User: The target is a bacterial DUF1905 domain-containing protein.

Target sequence: MTALGGGGRPKVVVTVNGFEWRGSIAKMGGAYWLGVSAERRTAAGITAGETYDVDVVLDTAVREVEVPEDLAAALKAEPAAEEFWNSMSYSNKSWHALQITGAKTEETRARRIAKSVSMLREGKAR

Starting binder: SRRREEELLRLAREQAKEFAKKYPEEVEKYGRFFFFDPPEEEEEEVEGRFRAVAVNFEDVDLQ

Predicted starting complex, target first:
Amino acid sequence: MTALGGGGRPKVVVTVNGFEWRGSIAKMGGAYWLGVSAERRTAAGITAGETYDVDVVLDTAVREVEVPEDLAAALKAEPAAEEFWNSMSYSNKSWHALQITGAKTEETRARRIAKSVSMLREGKAR
Amino acid sequence: SRRREEELLRLAREQAKEFAKKYPEEVEKYGRFFFFDPPEEEEEEVEGRFRAVAVNFEDVDLQ
């Protein structure tokens, strides 16, 4: 579980045979178990006793960063910074967004946006 | 590969009875599970690709 960055029952996005769905992992005895509904196993052609390559990533759809409009505009104005932003983890994106939205004055907010863009231009995540 | 796949199935069958005891509602809901080893990889930036075996609990001795 810790290797996937999730807690006890991490929520995940699973891809098998080109089919993607969401699920939760149960851990026991150092191993992972992932339930497969009848619909999913029929669609993906899952046969008991056979092995498959299963791609598993943490489900971050609920945790996507809402990018402030002024930050988004600033990123669009600097393609190198925008490219680096798109490559960053949720944790680092969230850090920047929180710094900006937490500003109490427009002057502080503008300064934090400029700092974030400058860091991203140089490939520095935080 | 084939030896690893056979070992994976053996481990899954070895644990299936205990899993059904610990997670009876999950087994009733799905009936079928992927079983795989935990990765030793770190952090969210590494995609996890696993070799997994499909286990059908309808055929497992669950007494």

Model: All structures and binding outcomes here are computed predictions, not measurements.

User: What do the binder swaps Tyr30→Asn, Glu44→Asp and Arg51→Trp do to predicted affinity? Tyr30 lies against target residues Gly35 to Ser37, Arg51 forms a salt bridge with target Asp53, and Glu44 has no steady partner.

Model: Predicted affinity drops sharply. Asn30 reaches only Gly35 and Trp51 loses the bridge, probably outweighing Asp44's new pairing with target Lys27.

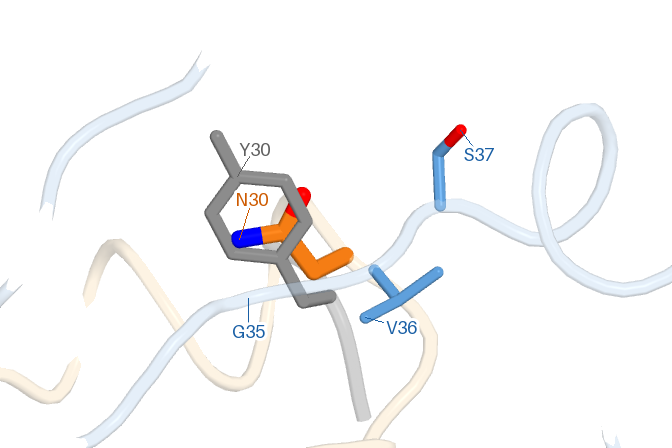
Tyr30→Asn beside target Gly35, Val36 and Ser37, with the old side chain gray, the new one orange and the target blue. These views use one predicted model apiece and draw its polar contacts as dashes; some don't hold up in repeat predictions, and the text doesn't count them.

User: True or false: Phe36→Arg, Glu42→Tyr and Gly48→His boost computed affinity. Phe36 and Gly48 make backbone hydrogen bonds to target Tyr32 and Val56 respectively; Glu42 is free.

Model: False; predicted affinity falls steeply. His48 keeps its bond, but Arg36 loses both bonding and packing with Tyr32. A charge probably suits this greasy patch poorly.

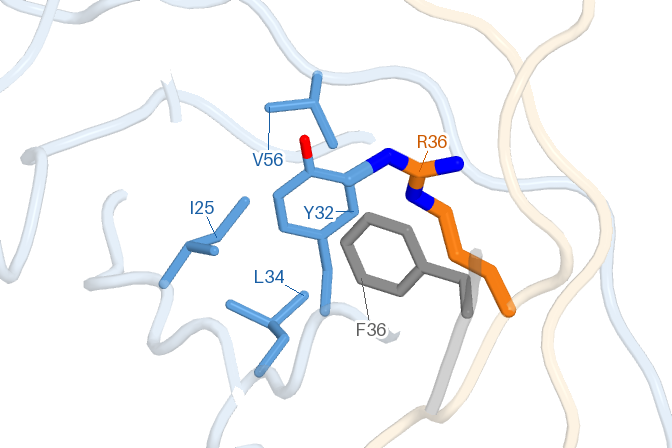
Phe36→Arg with target Ile25, Tyr32, Leu34 and Val56.

User: Do Phe50→Tyr and Ala54→Leu improve modelled binding? In the binder's second strand, Phe50 touches target Val56, while Ala54 only bonds to the backbone of target Gly49 and Glu50.

Model: Yes, the prediction improves, and this candidate becomes the parent. Tyr50 adds target Tyr32, and Leu54 nestles against target Val36, Ile46, Thr47 and Ala48, plausibly filling hydrophobic space that alanine leaves empty. Either swap could contribute.

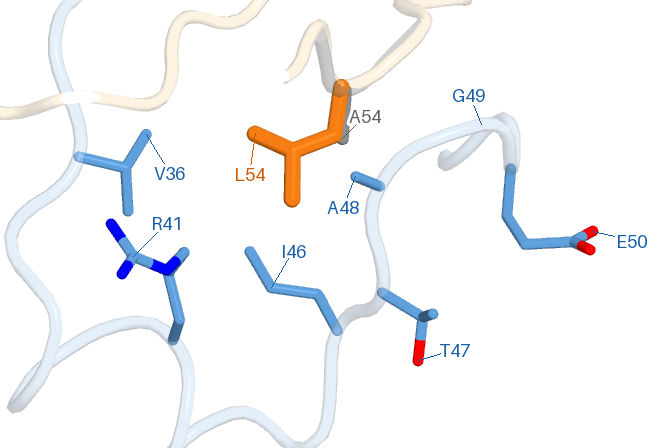
Ala54→Leu among target Val36, Ile46, Thr47 and Ala48.

User: Is it predicted to bind better with Ala12→Arg and Leu54→Met? Ala12, in the first helix, grazes target Trp33; Leu54 occupies that pocket.

Model: No, it is predicted to bind far worse. Met54 keeps leucine's partners and Arg12 still only grazes Trp33. Binder Glu5 loses target Thr51, but the contacts hardly explain so large a drop.

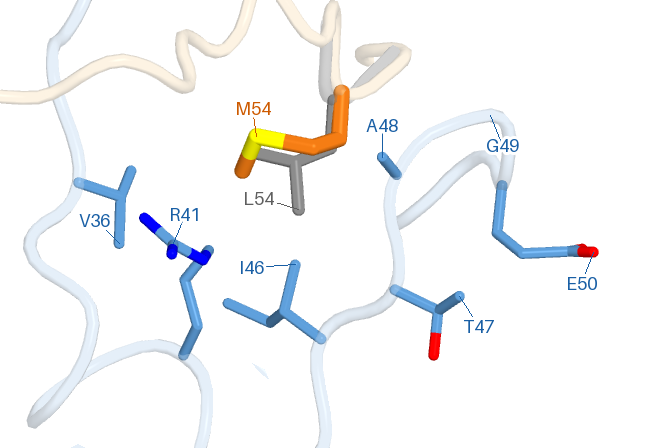
Leu54→Met with target Val36, Arg41 and Ile46.

User: Would you keep Pro38→Ser and Ala52→Met? Pro38 brushes target Gly30, and Ala52 pairs with the backbone of target Tyr52.

Model: Predicted binding holds level, so the parent stays. Met52 gains target Val54 while binder Phe36 loses it, perhaps an even trade.

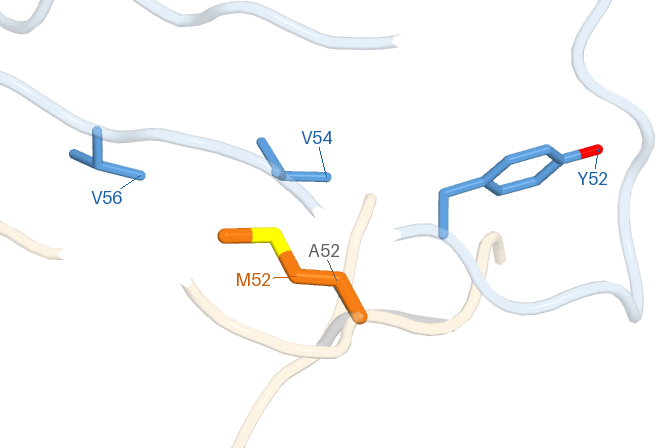
Ala52→Met near target Tyr52, Val54 and Val56.

User: Are Phe36→Leu and Glu44→Gly expected to impair binding? Phe36 now rests on target Tyr32, Leu34, Val54 and Val56; loop residue Glu44 skims the target's N-terminus.

Model: No, predicted binding is intact, and the parent remains. Leu36 retains Val54 and both packing and bonding with Tyr32, suggesting that a smaller hydrophobe suffices.

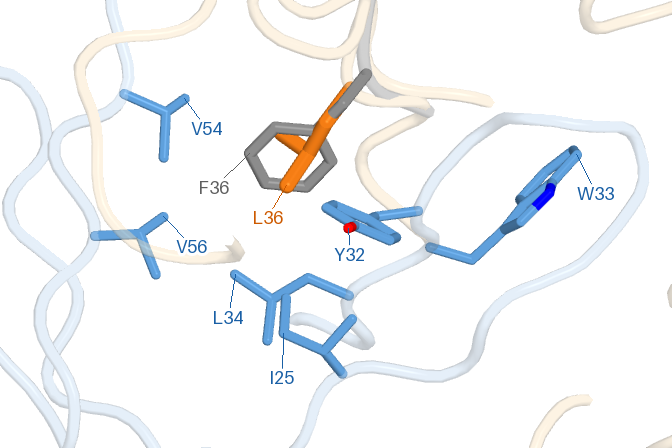
Phe36→Leu with target Tyr32, Leu34, Val54 and Val56.

User: What do Leu9→Pro and Glu18→Ser do? Both sit in the first helix, Leu9 just reaching target Gly49 and Glu18 leaning on target Met28.

Model: They leave predicted affinity about level and are not carried forward. Ser18 still meets Met28. Pro9 has no steady contact, but leucine offers little there to lose.

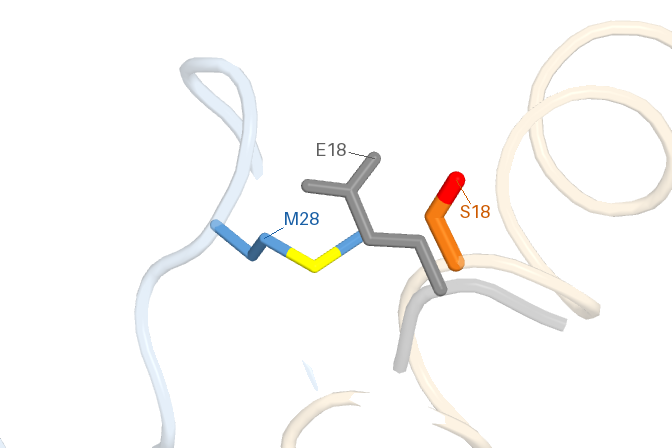
Glu18→Ser beside target Met28.

User: True or false: Arg32→Gln, Glu47→Val and Val53→Ile raise computed affinity. Arg32 sits near the like charge of target Arg41, Glu47 touches target Val56 to Leu58, and Val53 meets target Gly49 and Thr51.

Model: False; the prediction stays level and the parent stands. Gln32 hydrogen-bonds to Arg41, Val47 retains only Val57, and Ile53 keeps the same partners. Gains and losses may cancel.

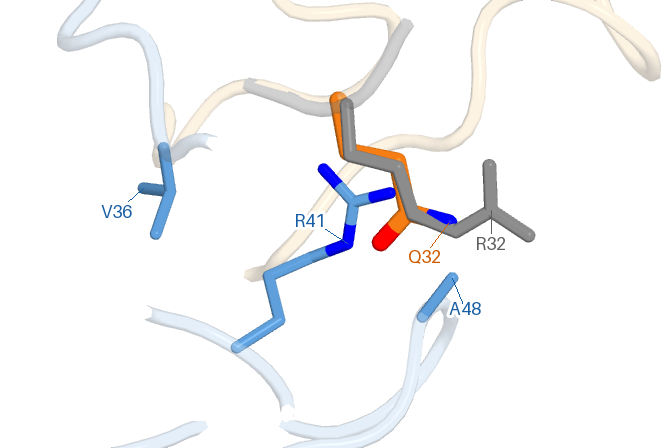
Arg32→Gln with target Val36, Arg41 and Ala48.

User: Do Glu5→Asp, Asp37→Arg and Asn56→Asp improve modelled binding? Glu5 hydrogen-bonds to target Thr51, Asp37 has no steady partner, and Asn56 grazes target Ala48.

Model: Yes, predicted binding improves, making this the parent. Asp5 keeps the bond, Arg37 reaches target Ala31, and Asp56 settles against Ala48. The added packing may help, though no swap is isolated.

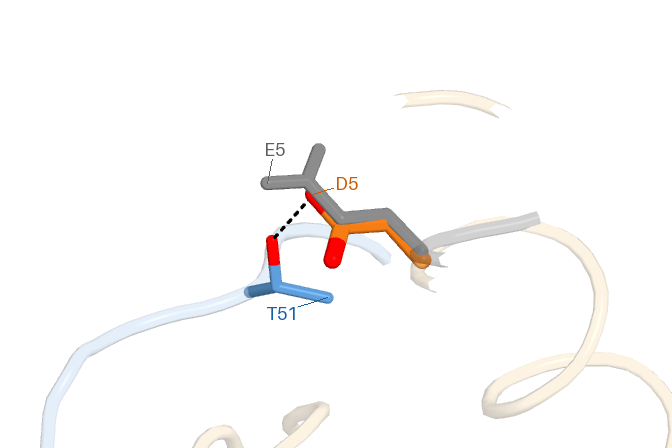
Glu5→Asp beside target Thr51.

User: Is it expected to bind better with Glu45→Arg and Gln63→Asn? Loop residue Glu45 brushes target Tyr32, while Gln63 is free.

Model: Yes, better in the prediction, and both carry forward. Arg45's backbone hydrogen-bonds to Tyr32, perhaps anchoring the loop. Asn63 stays free, so it seems the less likely cause.

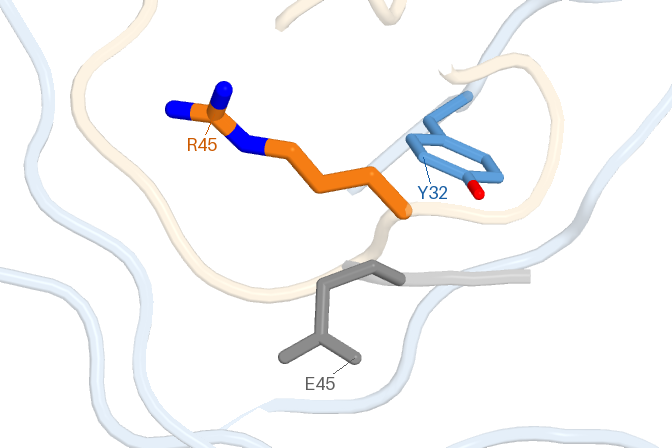
Glu45→Arg beside target Tyr32.

User: Keep or drop Phe19→Val and Phe36→Ser? Phe19 covers target Ala26, Met28 and Trp33; Phe36 now touches target Ile25, Tyr32 and Val56.

Model: Drop them; predicted binding suffers. Val19 loses Ala26, and Ser36 keeps only its backbone bond. Both probably leave hydrophobic surface uncovered.

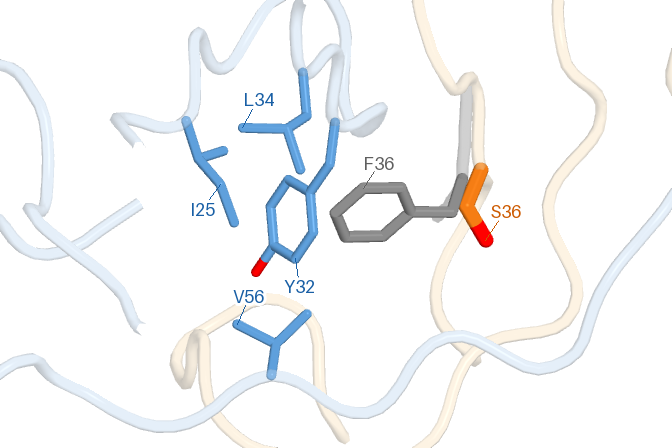
Phe36→Ser with target Ile25, Tyr32 and Val56.

User: Do Phe33→Ile and Leu54→Ala impair computed binding? Phe33 lies along target Trp33 to Gly35, and Leu54 fills the pocket by target Ile46.

Model: Yes, predicted binding weakens. Ile33 keeps the same partners, whereas Ala54 retains only backbone bonds, so the emptied pocket is the likelier cause.

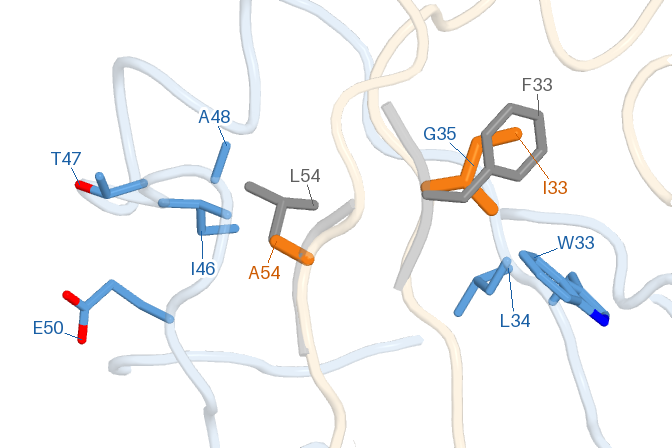
Leu54→Ala and Phe33→Ile with target Trp33, Leu34, Ile46 and Ala48.

User: What do the loop swaps Pro38→Leu and Glu47→Thr do? Pro38 now rests on target Tyr32, and Glu47 on target Val57 and Leu58.

Model: They reduce predicted affinity. Leu38 keeps Tyr32, and Thr47 bonds to Leu58's backbone without packing against it. Binder Arg45 loses its hydrogen bond, hinting that the loop shifts.

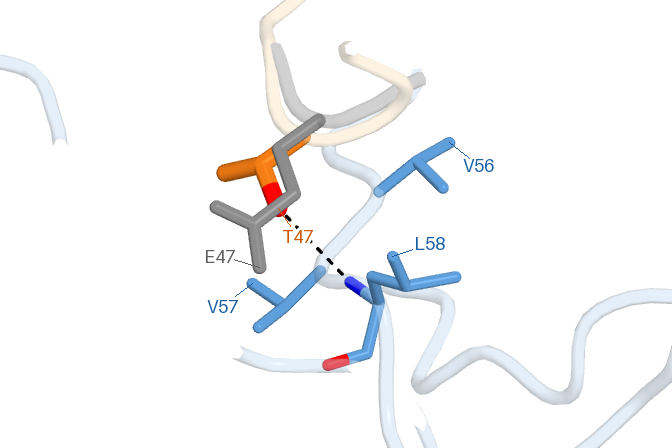
Glu47→Thr near target Val56 to Leu58, with the old binder laid onto the new pose.

User: True or false: Arg49→Asn and Leu54→Trp boost modelled affinity. Arg49 forms a salt bridge with target Asp53, and Leu54 sits in its pocket.

Model: False; predicted affinity goes down. Asn49 trades the bridge for a hydrogen bond to target Asp55. Trp54 loses target Thr47 and the backbone bond to target Gly49, so it may be too bulky.

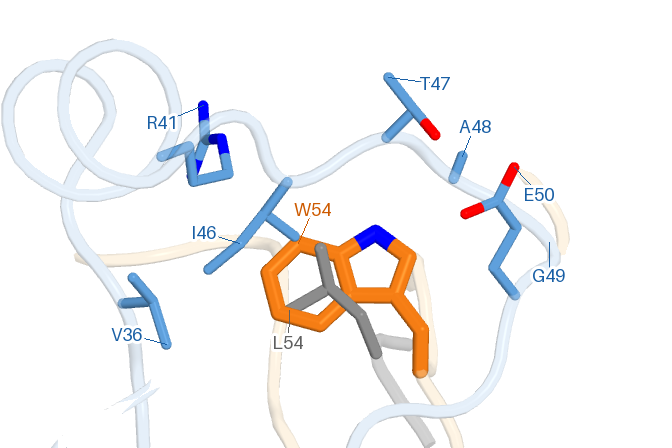
Leu54→Trp with target Val36, Ile46, Thr47 and Gly49.

User: Are Gln15→Asn and Glu47→Gly expected to improve binding? They currently hydrogen-bond to the target backbone at Gly29 and Leu58, respectively.

Model: No, predicted binding worsens. Both bonds vanish, as does binder Arg45's. Asn15 meets target Trp33 instead and may be too short to reach Gly29, while glycine may loosen the loop.

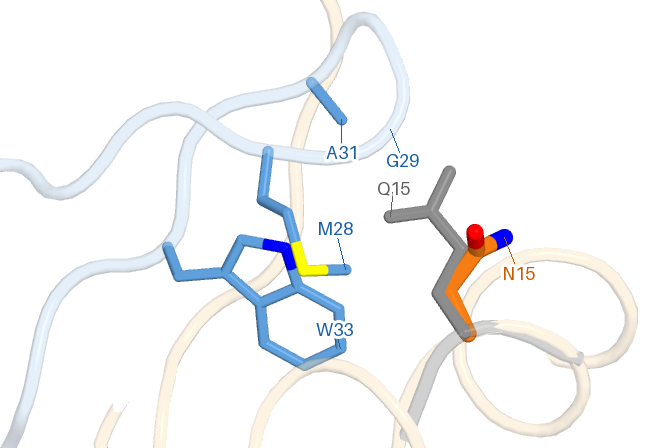
Gln15→Asn near target Gly29 and Trp33.

User: Is it predicted to bind better with Phe35→His, Arg45→Gln and Arg51→Tyr? Phe35 touches target Ala31 and Trp33, Arg45 bonds to target Tyr32, and Arg51 pairs with target Asp53.

Model: No, worse in the prediction. His35 keeps its partners, but Gln45 loses the bond and Tyr51, like tryptophan earlier, forfeits the salt bridge. Either loss could matter.

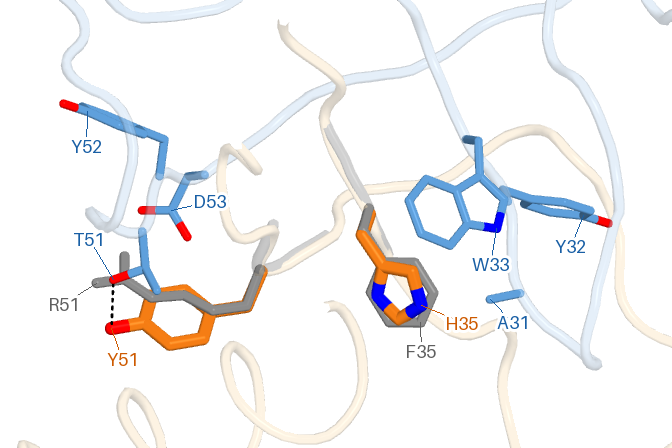
Arg51→Tyr and Phe35→His with target Ala31, Trp33, Thr51 and Asp53.

User: Would you keep Pro38→Leu with Tyr50→Phe? Pro38 touches target Tyr32; Tyr50 touches target Val56 and bonds to the backbone of target Val54.

Model: Drop them; predicted binding suffers badly. Phe50 keeps those contacts, Leu38 moves to target Ala31, and binder Tyr30 loses target Ser37 and Arg41. The contacts don't reveal which swap is responsible.

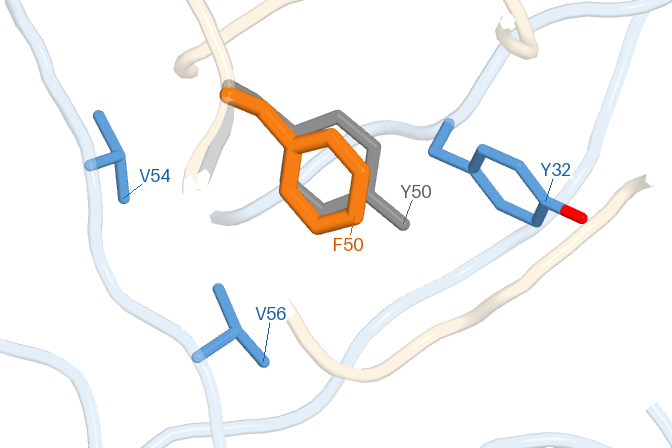
Tyr50→Phe with target Tyr32, Val54 and Val56.

User: Do Gln15→Arg and Arg32→Gly impair modelled binding? Gln15 bonds to target Gly29; Arg32 leans on target Arg41 and Ala48 and pairs with the backbone of target Val36.

Model: No, predicted binding is intact, and the parent stays. Arg15 still reaches Gly29. Gly32 sheds packing and charge repulsion but keeps its backbone bond, which seems to be what matters there.

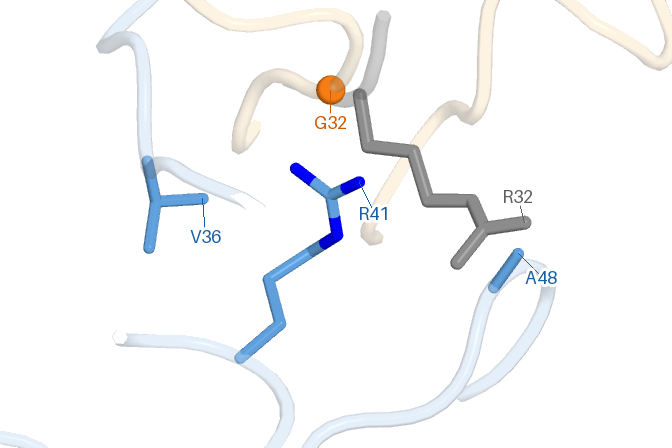
Arg32→Gly with target Val36, Arg41 and Ala48.

User: Which design is best overall, and what does this target want?

Model: The best carries Glu5→Asp, Asp37→Arg, Glu45→Arg, Phe50→Tyr, Ala54→Leu, Asn56→Asp and Gln63→Asn. It is predicted to bind far better than the start, with a confidently modelled interface.

Final binder: SRRRDEELLRLAREQAKEFAKKYPEEVEKYGRFFFFRPPEEEEERVEGRYRAVLVDFEDVDLN

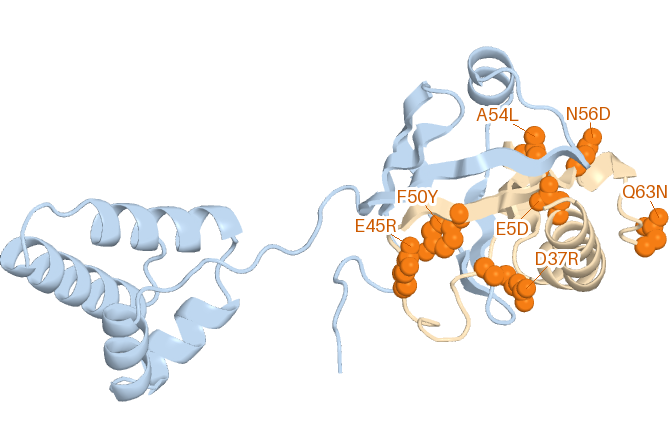
The final complex, with the target pale blue, the binder pale orange and side chains that differ from the start as orange spheres.

Model: The predictions favor two binder strands, around positions 32 to 36 and 48 to 54, pairing with the target's backbone and covering its hydrophobic surface. Phe34, never swapped, has extensive contacts, including target Trp21 and Leu34. Binder position 36 suits phenylalanine or leucine, and 54 suits leucine, beside target Ile46. Aromatics at 19 and 30 and tyrosine at 50 look worth keeping.

Among the binder's polar contacts, they favor arginines at 49 and 51 facing target Asp53, Arg45 by target Tyr32, and a long hydrogen-bond donor at 15. Position 32 appears tolerant.

They disfavor candidates with arginine or serine at 36, alanine, methionine or tryptophan at 54, aromatics at 51, or leucine at 38. Since every candidate combines swaps, each of these preferences is an inference.